# Antibody mutations at a surface of a bacterial hydrogenase maturation protease

The binder, an antibody Fv, covered a mixed surface of a bacterial hydrogenase maturation protease: a largely hydrophobic patch on helices, a neighboring strand, and loops rich in polar groups. All structures were modeled, and every binding outcome is a prediction from those models, not a measurement.

Target sequence: MGRQGNRVLIIGYGNPGRLDDGLGPEFAARMEKLNLEGVTVDSNYQLAVEDAAAIAEHDFVIFADADTAGAEPFHFEAVVPRSHMSFSSHSISADALMAMAEDLLNSRAEAYMLGIRGYEFNQFGERISPKALENLDSALDFMKQALEDCNFENYVTRNTAENR

Starting binder: VH: QVQLVQSGAEVKKPGSSVKVSCKASGYWFEFYYTNWVRQAPGQGLEWMGRVLPILQETDYAEKFKKRVTITADKSTSTAYMELSSLRSEDTAVYYCARFTKGSRSQNYWGQGTLVTVSS VL: EIVLTQSPDFQSVTPKEKVTITCSANSATFNLYWYQQKPDQSPKLWVHGATNLESGVPSRFSGSGSGTDFTLTINSLEAEDAATYYCHHDDNDLSTFGGGTKVEIK

A model of the two together, with the target as the first chain:
């Protein structure tokens, strides 16, 4: 099966001008510098319908975003495709995006959410707080390890047996 | 292979309209923005607007908003840009483009369409 | 709305010397690109994400900067590098080009 089974898309999203809401784009920027074989990296303020086409061209998708209330240093879990009643080209959730890719483009991509714990939001600023940077470093080390074998299901939090 | 093929050059009189076509092939046309960019002789690139065909959503640069209409026909994978009330300053090469995202995607441009507005 | 200001508008540079082109945004952006355009040709993507050279771009080119201030550098100018260079911002809402910098061989 060659290298097709290891096509990975990383999408980091958030607003780098809003303090820790920049965690997603910063994660993406650092992953892109690694120039990893089989890994495509994208950064946006938010998810968009256009991303469905990119998703359909990959085997795995990693969404990276700031998490305001989740576990420290980060949380990693599967994204289950789910249709939603409303969205626009600039207002679509990860699960709705995966459903669109599956339903309209026959995507078989498996998707995961990397929620990186942040602390400071709701102000203008391009800095990420020191504690959030520690969480970011932990998330980067985690993702480098997970990408070695792309068995992402083995790295999901064990909150339910169905996620295994 | 991704291609964007535009309609041929046009000569127009002031006050008229022009409609340039851009036929896409080699990708899922309806899921990507088709952008329109023009370049007057000796001048820089100006973004005019774009369309996302699956939602028929458009965005226009403020400069062109009142005179440009950008549309897409999903059945033929063709985008259109219509510019009305032409003036001599509208003489330019008009490009369609799909802009790249991500580290391994490529950016694609049509060959350009020269529109000459002369009295 | 994002406004990109390039400097200088024009450079005439002796071969093998360094070329520096700047692009300043009126607000922070991470979707910053550089294009090379030669006469009578479509623009070619040269750099994405401010710093990542496209395939086939010579290593004498480098992109740098973040936030609002970005630079494209040609470490040692070659004849084939004579062209006009544009910075470009593209996001989910807007797309904007800088005014361009024309580079000529002296």
């Amino acid at each position: 099966m060659g290298r097709q089974g290891n096509r990975v898309l990383i999408i980091g999203y958030g607003n780098p001008g809003r303090l820790d809401d920049g965690l997603g784009p910063e994660f993406a920027a650092r992953m892109e510098k690694l120039n990893l074989e089989g890994v495509t990296v994208d950064s946006n303020y938010q998810l968009a319908v256009e991303d469905a086409a990119a998703i359909a061209e990959h085997d795995f998708v990693i969404f990276a975003d700031a998490d305001t209330a989740g576990a420290e240093p980060f949380h990693f879990e599967a994204v289950v495709p789910r249709s939603h009643m409303s969205f626009s080209s600039h207002s679509i959730s990860a699960d709705a995006l995966m459903a669109m890719a599956e339903d309209l483009l026959n995507s078989r991509a498996e998707a995961y959410m990397l929620g990186i714990r942040g602390y400071e939001f709701n102000q203008f600023g391009e800095r990420i707080s020191p504690k959030a940077l520690e969480n970011l470093d932990s998330a980067l080390d985690f993702m480098k390890q997970a990408l070695e074998d792309c068995n992402f299901e083995n790295y999901v939090t064990r909150n339910t047996a169905e996620n295994r | 292979q991704v291609q964007l093929v535009q309609s041929g050059a046009e000569v127009k009189k002031p006050g008229s309209s022009v409609k340039v076509s851009c036929k896409a092939s080699g990708y899922w046309f309806e899921f990507y923005y088709t952008n329109w960019v023009r370049q007057a002789p000796g001048q820089g690139l100006e973004w005019m607007g774009r369309v996302l065909p699956i939602l028929q959503e458009t965005d226009y640069a403020e400069k062109f908003k009142k005179r440009v209409t950008i549309t897409a026909d999903k059945s033929t994978s063709t985008a259109y840009m219509e510019l009305s009330s032409l003036r001599s300053e509208d003489t330019a090469v008009y490009y369609c483009a799909r802009f790249t995202k991500g580290s391994r995607s490529q950016n694609y441009w049509g060959q350009g369409t020269l529109v000459t507005v002369s009295s | 709305e994002i406004v990109l200001t390039q400097s200088p508008d024009f450079q005439s540079v002796t071969p093998k010397e360094k070329v520096t082109i700047t692009c300043s945004a009126n607000s922070a952006t991470f979707n910053l690109y550089w294009y090379q355009q030669k006469p009578d040709q479509s623009p070619k993507l040269w750099v994405h994400g401010a710093t990542n050279l496209e395939s086939g771009v010579p290593s004498r080119f480098s992109g740098s900067g973040s936030g609002t201030d970005f630079t494209l550098t040609i470490n040692s100018l070659e004849a084939e590098d004579a062209a006009t260079y544009y910075c470009h911002h593209d996001d989910n809402d807007l797309s904007t080009f800088g005014g361009g910098t024309k580079v000529e061989i002296k």

Numbering is sequential along each chain. Binder residues are labeled heavy or light, and all others belong to the target.

## 1. Light Phe30→Asn/Asn92→Asp

Light Phe30→Asn/Asn92→Asp left predicted binding essentially unaffected. Light Phe30 had rested against target Pro16, Ser43, Asn44 and Tyr45, whereas asparagine hydrogen-bonded to Asn15. Light Asp92 retained contact with Gln46 and His90. Polar bonding may have offset the lost packing, and the starting design was kept.

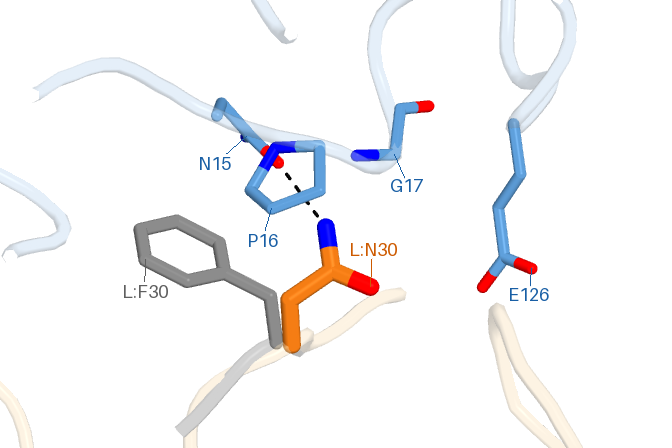
Light Phe30→Asn near target Asn15, Pro16, Gly17 and Glu126, with the old binder laid onto the new pose (old side chain gray, new orange, target blue). Here and below, any dashes link polar atoms that lie close in one sampled model; the discussion ignores those that don't recur across predictions.

## 2. Light Asn92→Ala

After light Asn92→Ala, the binder was predicted to hold the target about as tightly as the starting design, which was retained. Alanine gave up a hydrogen bond to the target Gln46 backbone and packing on His90, but preserved its own backbone bond to His90. The side chain thus appeared dispensable in this pose.

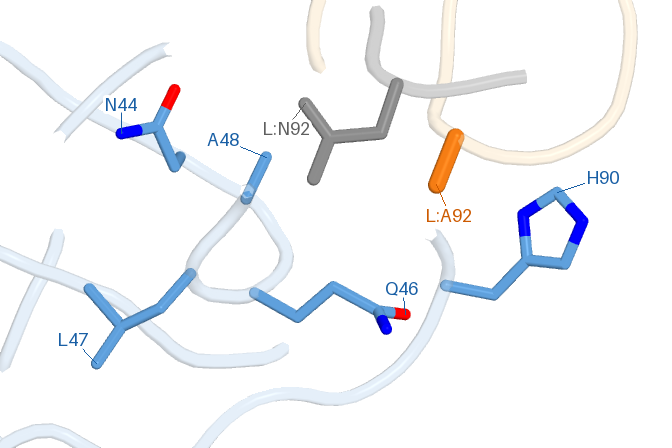
Light Asn92→Ala near target Gln46, Leu47 and His90.

## 3. Heavy Phe31→Gln

Heavy Phe31→Gln was computed to be worse than the starting design and was dropped. The ring had covered target Ala52, Ala53, Met100, Leu104 and Leu105, of which glutamine reached only Ala53. A polar amide was probably a poor partner for this hydrophobic patch.

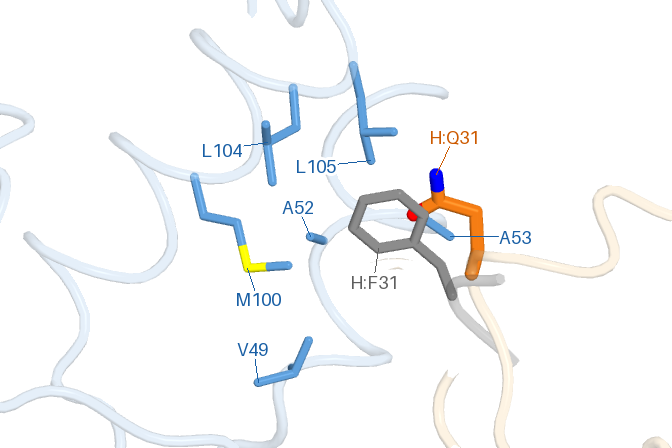
Heavy Phe31→Gln near target Ala53, Met100, Leu104 and Leu105.

## 4. Heavy Phe31→Val

With heavy Phe31→Val, predicted binding improved. Valine also gave up the ring's contacts, but the pose shifted, and it lay against target Glu50 with a backbone-to-backbone hydrogen bond. Heavy Ile54 reached Leu104, heavy Asp59 bonded to His90, and heavy Ser103 exchanged bonds to Val41 for one to Asp42. Heavy Lys101 lost its salt bridge with Asp51. A compact nonpolar residue may have allowed better seating overall, and this became the best design so far.

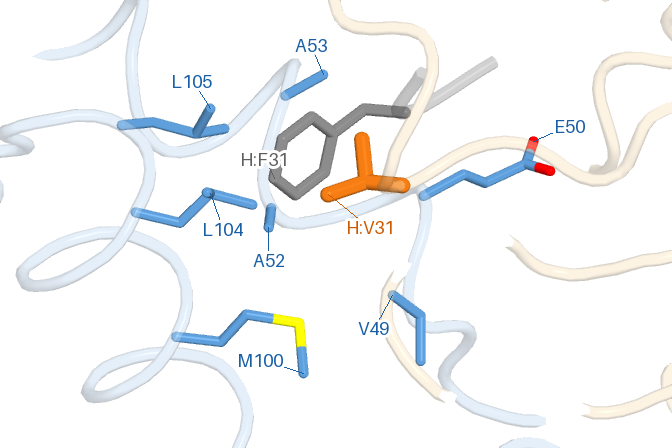
Heavy Phe31→Val near target Val49, Glu50, Ala53 and Leu105.

## 5. Heavy Leu55→Phe

The binder with heavy Leu55→Phe was expected to bind about as avidly as the best design so far. Leucine had lain along target Phe87, Ser88 and Ser89, while phenylalanine met Ser86 instead. This apparently even trade was not adopted.

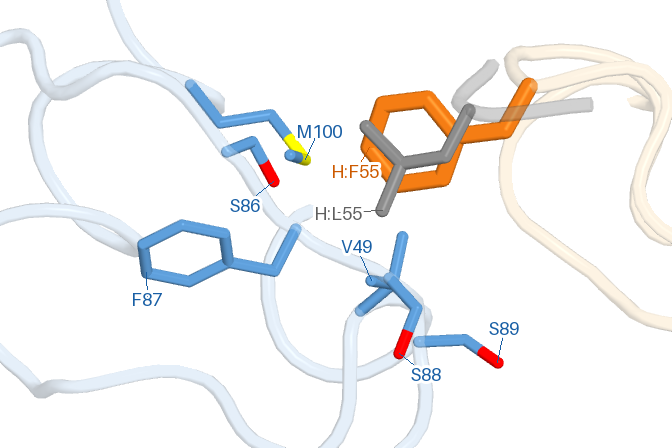
Heavy Leu55→Phe near target Ser86, Phe87, Ser88 and Ser89.

## 6. Heavy Gly102→Ser

Relative to the best design so far, heavy Gly102→Ser seemed to leave modeled complex formation unaffected, and it was set aside. Glycine had only grazed target Asp42, Ser43 and Asn44. Serine added a hydrogen bond to Asp42, perhaps merely replacing bonds to water.

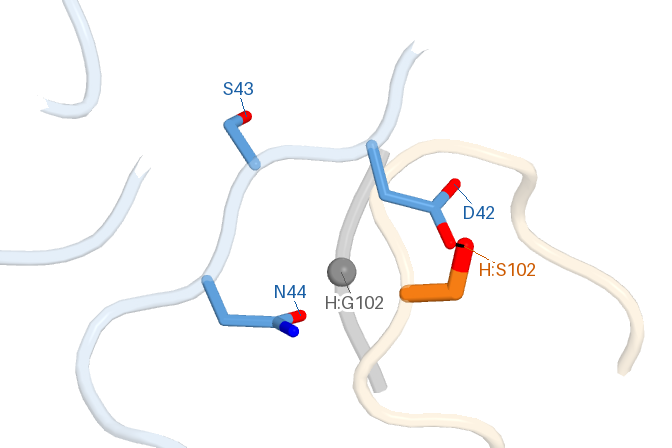
Heavy Gly102→Ser near target Asp42, Ser43 and Asn44.

## 7. Heavy Lys101→Tyr/Ser103→Thr

Heavy Lys101→Tyr/Ser103→Thr diminished predicted binding and was discarded. Heavy Thr103 preserved serine's bonds to target Asp42 and Ser43. Heavy Tyr101 kept lysine's contact with Glu50, added Asn44 and Ala48, and bonded to the Gln46 backbone, while light Asn92 lost its bond to the Leu47 backbone. Removing a positive charge near acidic Glu50 and Asp51 may have been costly, although neither mutation was tested alone.

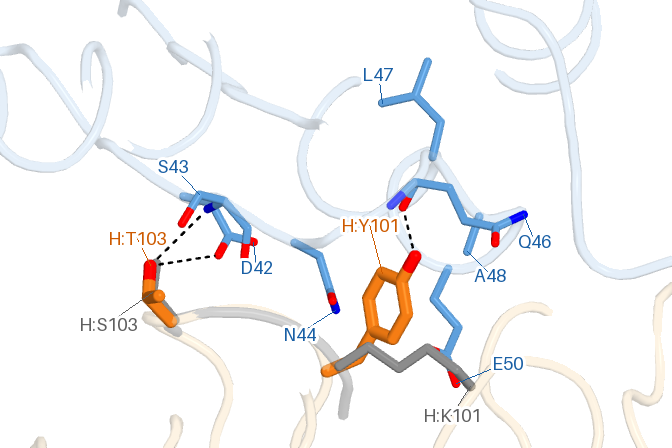
Heavy Lys101→Tyr/Ser103→Thr near target Asp42, Ser43, Gln46 and Glu50.

## 8. Heavy Ile54→Tyr/Lys101→Tyr

After heavy Ile54→Tyr/Lys101→Tyr, the modeled binder held the target more loosely than the best design so far, which remained in place. Heavy Tyr54 added target Phe87 to isoleucine's contacts with Met100 and Leu104, and heavy Tyr101 again spread over Asn44, Ala48 and Glu50. However, heavy Arg104 left Val41, and light Asn92 lost contacts with Ser89 and His90. The recurrence of heavy Tyr101 cast suspicion on it without isolating its effect.

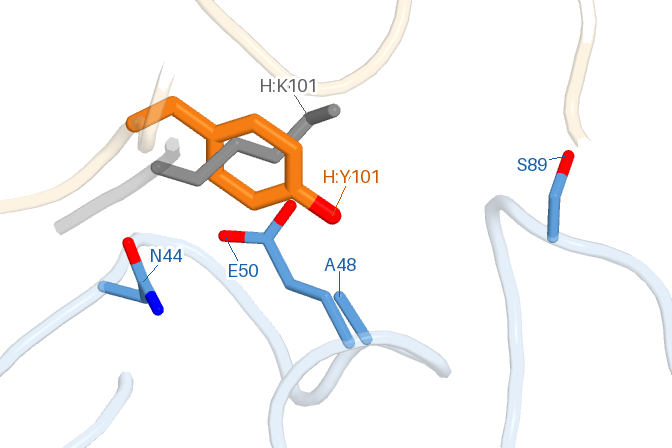
Heavy Lys101→Tyr near target Asn44, Ala48 and Glu50.

## 9. Light Phe30→Ile

Light Phe30→Ile was computed to be far worse than the best design so far and was rejected. Phenylalanine had contacted target Asn15 and Tyr45, whereas isoleucine lay against Pro16, Pro25, Ser43, Asn44 and Tyr45. Heavy Ser103 lost its bonds to the Ser43 backbone and bonded to Val41. Since asparagine had been tolerated in step 1, albeit in another context, isoleucine's branching near the backbone was a more plausible cause than loss of the ring.

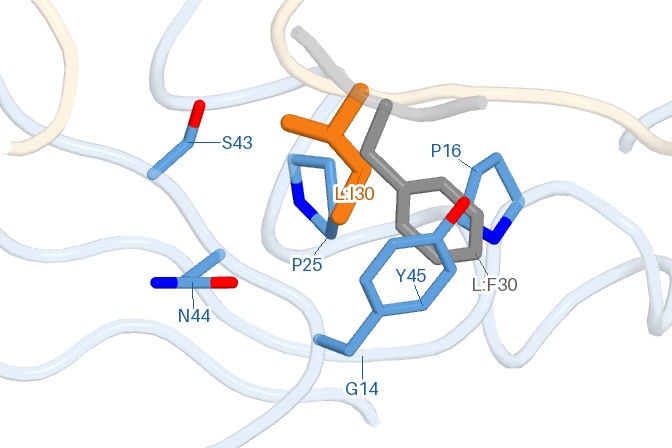
Light Phe30→Ile near target Pro16, Pro25, Ser43 and Tyr45, with the old binder laid onto the new pose.

## 10. Light Phe30→Met/Asn31→Ala

With light Phe30→Met/Asn31→Ala, predicted binding was essentially unchanged, and the pair was not carried forward. Methionine reproduced the ring's contacts with target Asn15 and Tyr45, and alanine settled against Tyr45, which asparagine had only brushed. Tolerance of an unbranched chain was consistent with shape mattering more than aromaticity at light position 30.

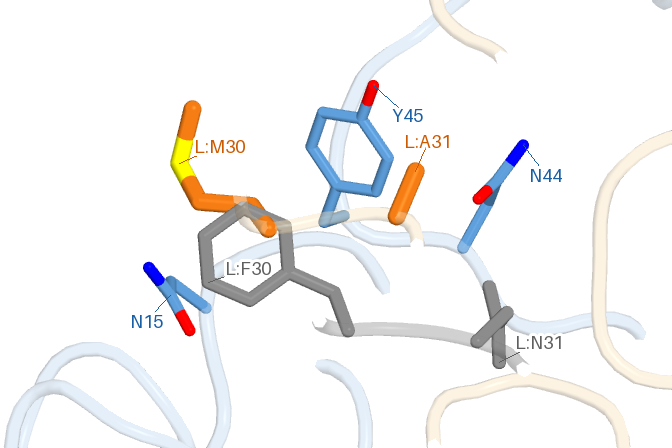
Light Phe30→Met/Asn31→Ala near target Asn15, Asn44 and Tyr45.

## 11. Heavy Tyr32→Trp and light Asp93→Ile

The binder with heavy Tyr32→Trp and light Asp93→Ile was expected to bind less avidly than the best design so far, and both were dropped. Tryptophan kept tyrosine's contact with target Glu50 but lost Ala53. Isoleucine replaced aspartate's hydrogen bond to His90 with nonpolar contact. Either the bulkier ring or the missing polar partner could have been responsible.

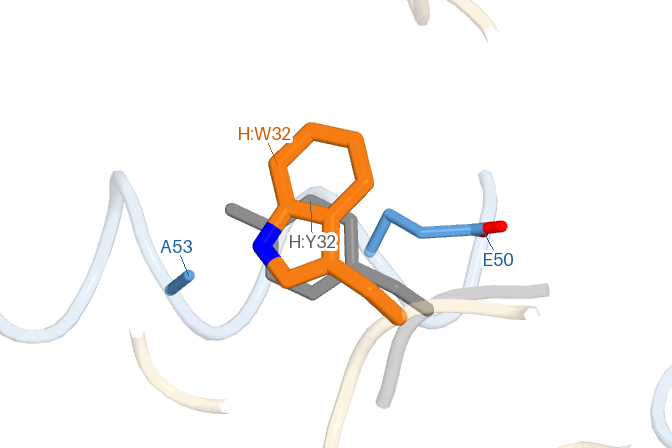
Heavy Tyr32→Trp near target Glu50 and Ala53.

## 12. Heavy Glu30→Ile/Leu55→Phe

Relative to the best design so far, heavy Glu30→Ile/Leu55→Phe seemed to favor complex formation in the model, and both were kept. Glutamate had made no stable contact, and isoleucine just reached target Leu105. Heavy Phe55 retained Phe87 and Ser89 and traded Ser88 for Met100. Because heavy Leu55→Phe alone had been neutral, the gain probably required heavy Ile30, alone or together with the ring. Removing an acidic group beside the hydrophobic patch was a plausible reason.

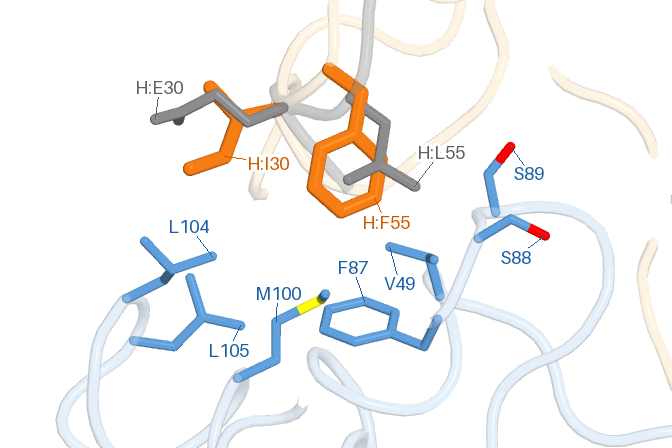
Heavy Glu30→Ile/Leu55→Phe near target Phe87, Ser89, Met100 and Leu105.

## 13. Heavy Tyr32→Phe/Ile54→Val

Heavy Tyr32→Phe/Ile54→Val enhanced predicted binding and gave a new best design so far. Heavy position 32 still lay against target Glu50 and Ala53, and heavy position 54 against Leu104. The contacts therefore did not explain the gain, and the effects of removing a hydroxyl and trimming a carbon could not be separated.

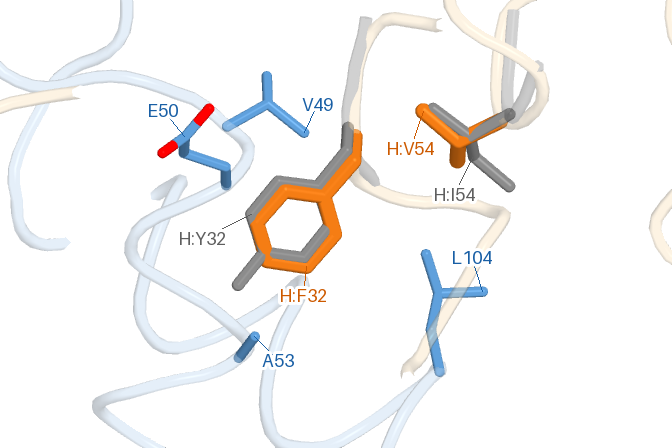
Heavy Tyr32→Phe/Ile54→Val near target Glu50, Ala53 and Leu104.

## 14. Heavy Phe32→Leu/Lys101→Leu

After heavy Phe32→Leu/Lys101→Leu, the binder was predicted to hold more loosely than the best design so far, and the pair was discarded. Both leucines kept their predecessors' partners, but heavy Val31 lost its packing and backbone bond with target Glu50 and moved toward Ala52 and Ala53. That displacement, or the loss of lysine's charge, may have accounted for the decline.

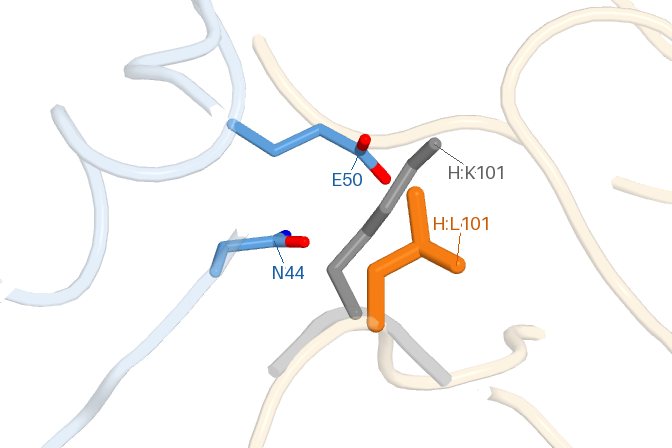
Heavy Lys101→Leu near target Asn44 and Glu50.

## 15. Heavy Val31→Met/Leu52→Phe

Heavy Val31→Met/Leu52→Phe was computed to be worse than the best design so far and was not kept. Methionine reached target Met100 and retained Leu105, but gave up Val49 and Glu50, including the backbone bond. Heavy Phe52 kept Val49 and traded Ser89 for Met100, while light Asn92 lost its backbone bond to His90. The larger side chains may together have undone the seating reached in step 4.

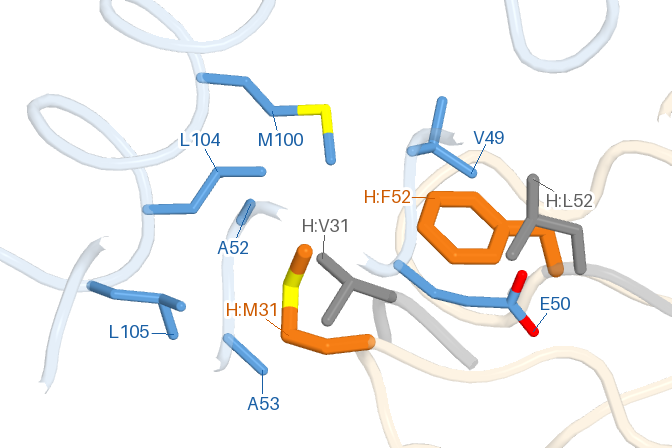
Heavy Val31→Met/Leu52→Phe near target Val49, Glu50, Met100 and Leu105.

## 16. Heavy Lys101→Arg/Arg104→Leu

With heavy Lys101→Arg/Arg104→Leu, predicted binding was about the same, so the pair was not adopted. Heavy Arg101 made contacts like those of tyrosine in step 7, plus a salt bridge with target Asp51. Heavy Leu104 stayed against Thr40 and Asp42 but lost Val41 and the backbone bond to Asp42. A gain at one site may have canceled a loss at the other.

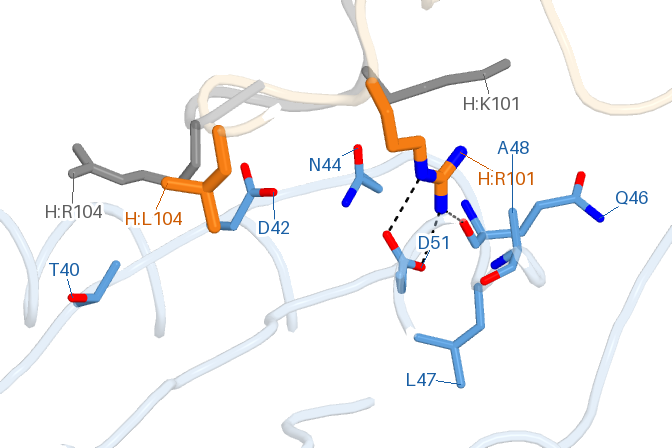
Heavy Lys101→Arg/Arg104→Leu near target Thr40, Asp42, Gln46 and Asp51.

## The final design and what the predictions favor

The best design overall came from step 13 and carried heavy Glu30→Ile/Phe31→Val/Tyr32→Phe/Ile54→Val/Leu55→Phe. It was predicted to bind far better than the starting design, with a confidently modeled interface.

Final binder: VH: QVQLVQSGAEVKKPGSSVKVSCKASGYWFIVFYTNWVRQAPGQGLEWMGRVLPVFQETDYAEKFKKRVTITADKSTSTAYMELSSLRSEDTAVYYCARFTKGSRSQNYWGQGTLVTVSS VL: EIVLTQSPDFQSVTPKEKVTITCSANSATFNLYWYQQKPDQSPKLWVHGATNLESGVPSRFSGSGSGTDFTLTINSLEAEDAATYYCHHDDNDLSTFGGGTKVEIK

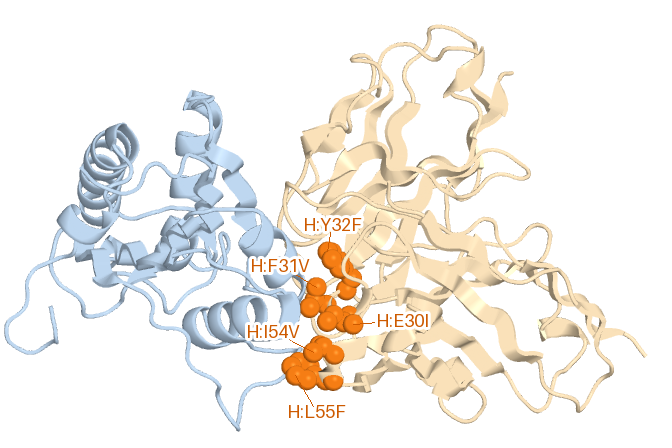
The final complex, with the target pale blue, the binder pale orange and the side chains that differ from the start as orange spheres.

Over target Val49, Ala53, Phe87, Met100, Leu104 and Leu105, the predictions favored well-fitted nonpolar residues: heavy Trp28, Ile30, Phe32, Leu52, Val54 and Phe55, together with a compact heavy Val31 whose backbone bonded to Glu50. Polar partners covered the strand and loops, with heavy Ser103 and Arg104 at Asp42, heavy Tyr33 and Glu57 at Ser89, and light Asn92 and Asp93 at His90. Near Glu50 and Asp51, lysine or arginine appeared preferable at heavy position 101, although that position was never varied alone.

The predictions argued most directly against isoleucine at light position 30 and glutamine at heavy position 31. Less certainly, they disfavored added bulk at heavy positions 31, 32, 52 and 54. Extra contacts alone did not reliably improve predicted binding, and the more useful guide was whether a mutation suited its patch while preserving the hydrogen bonds around it.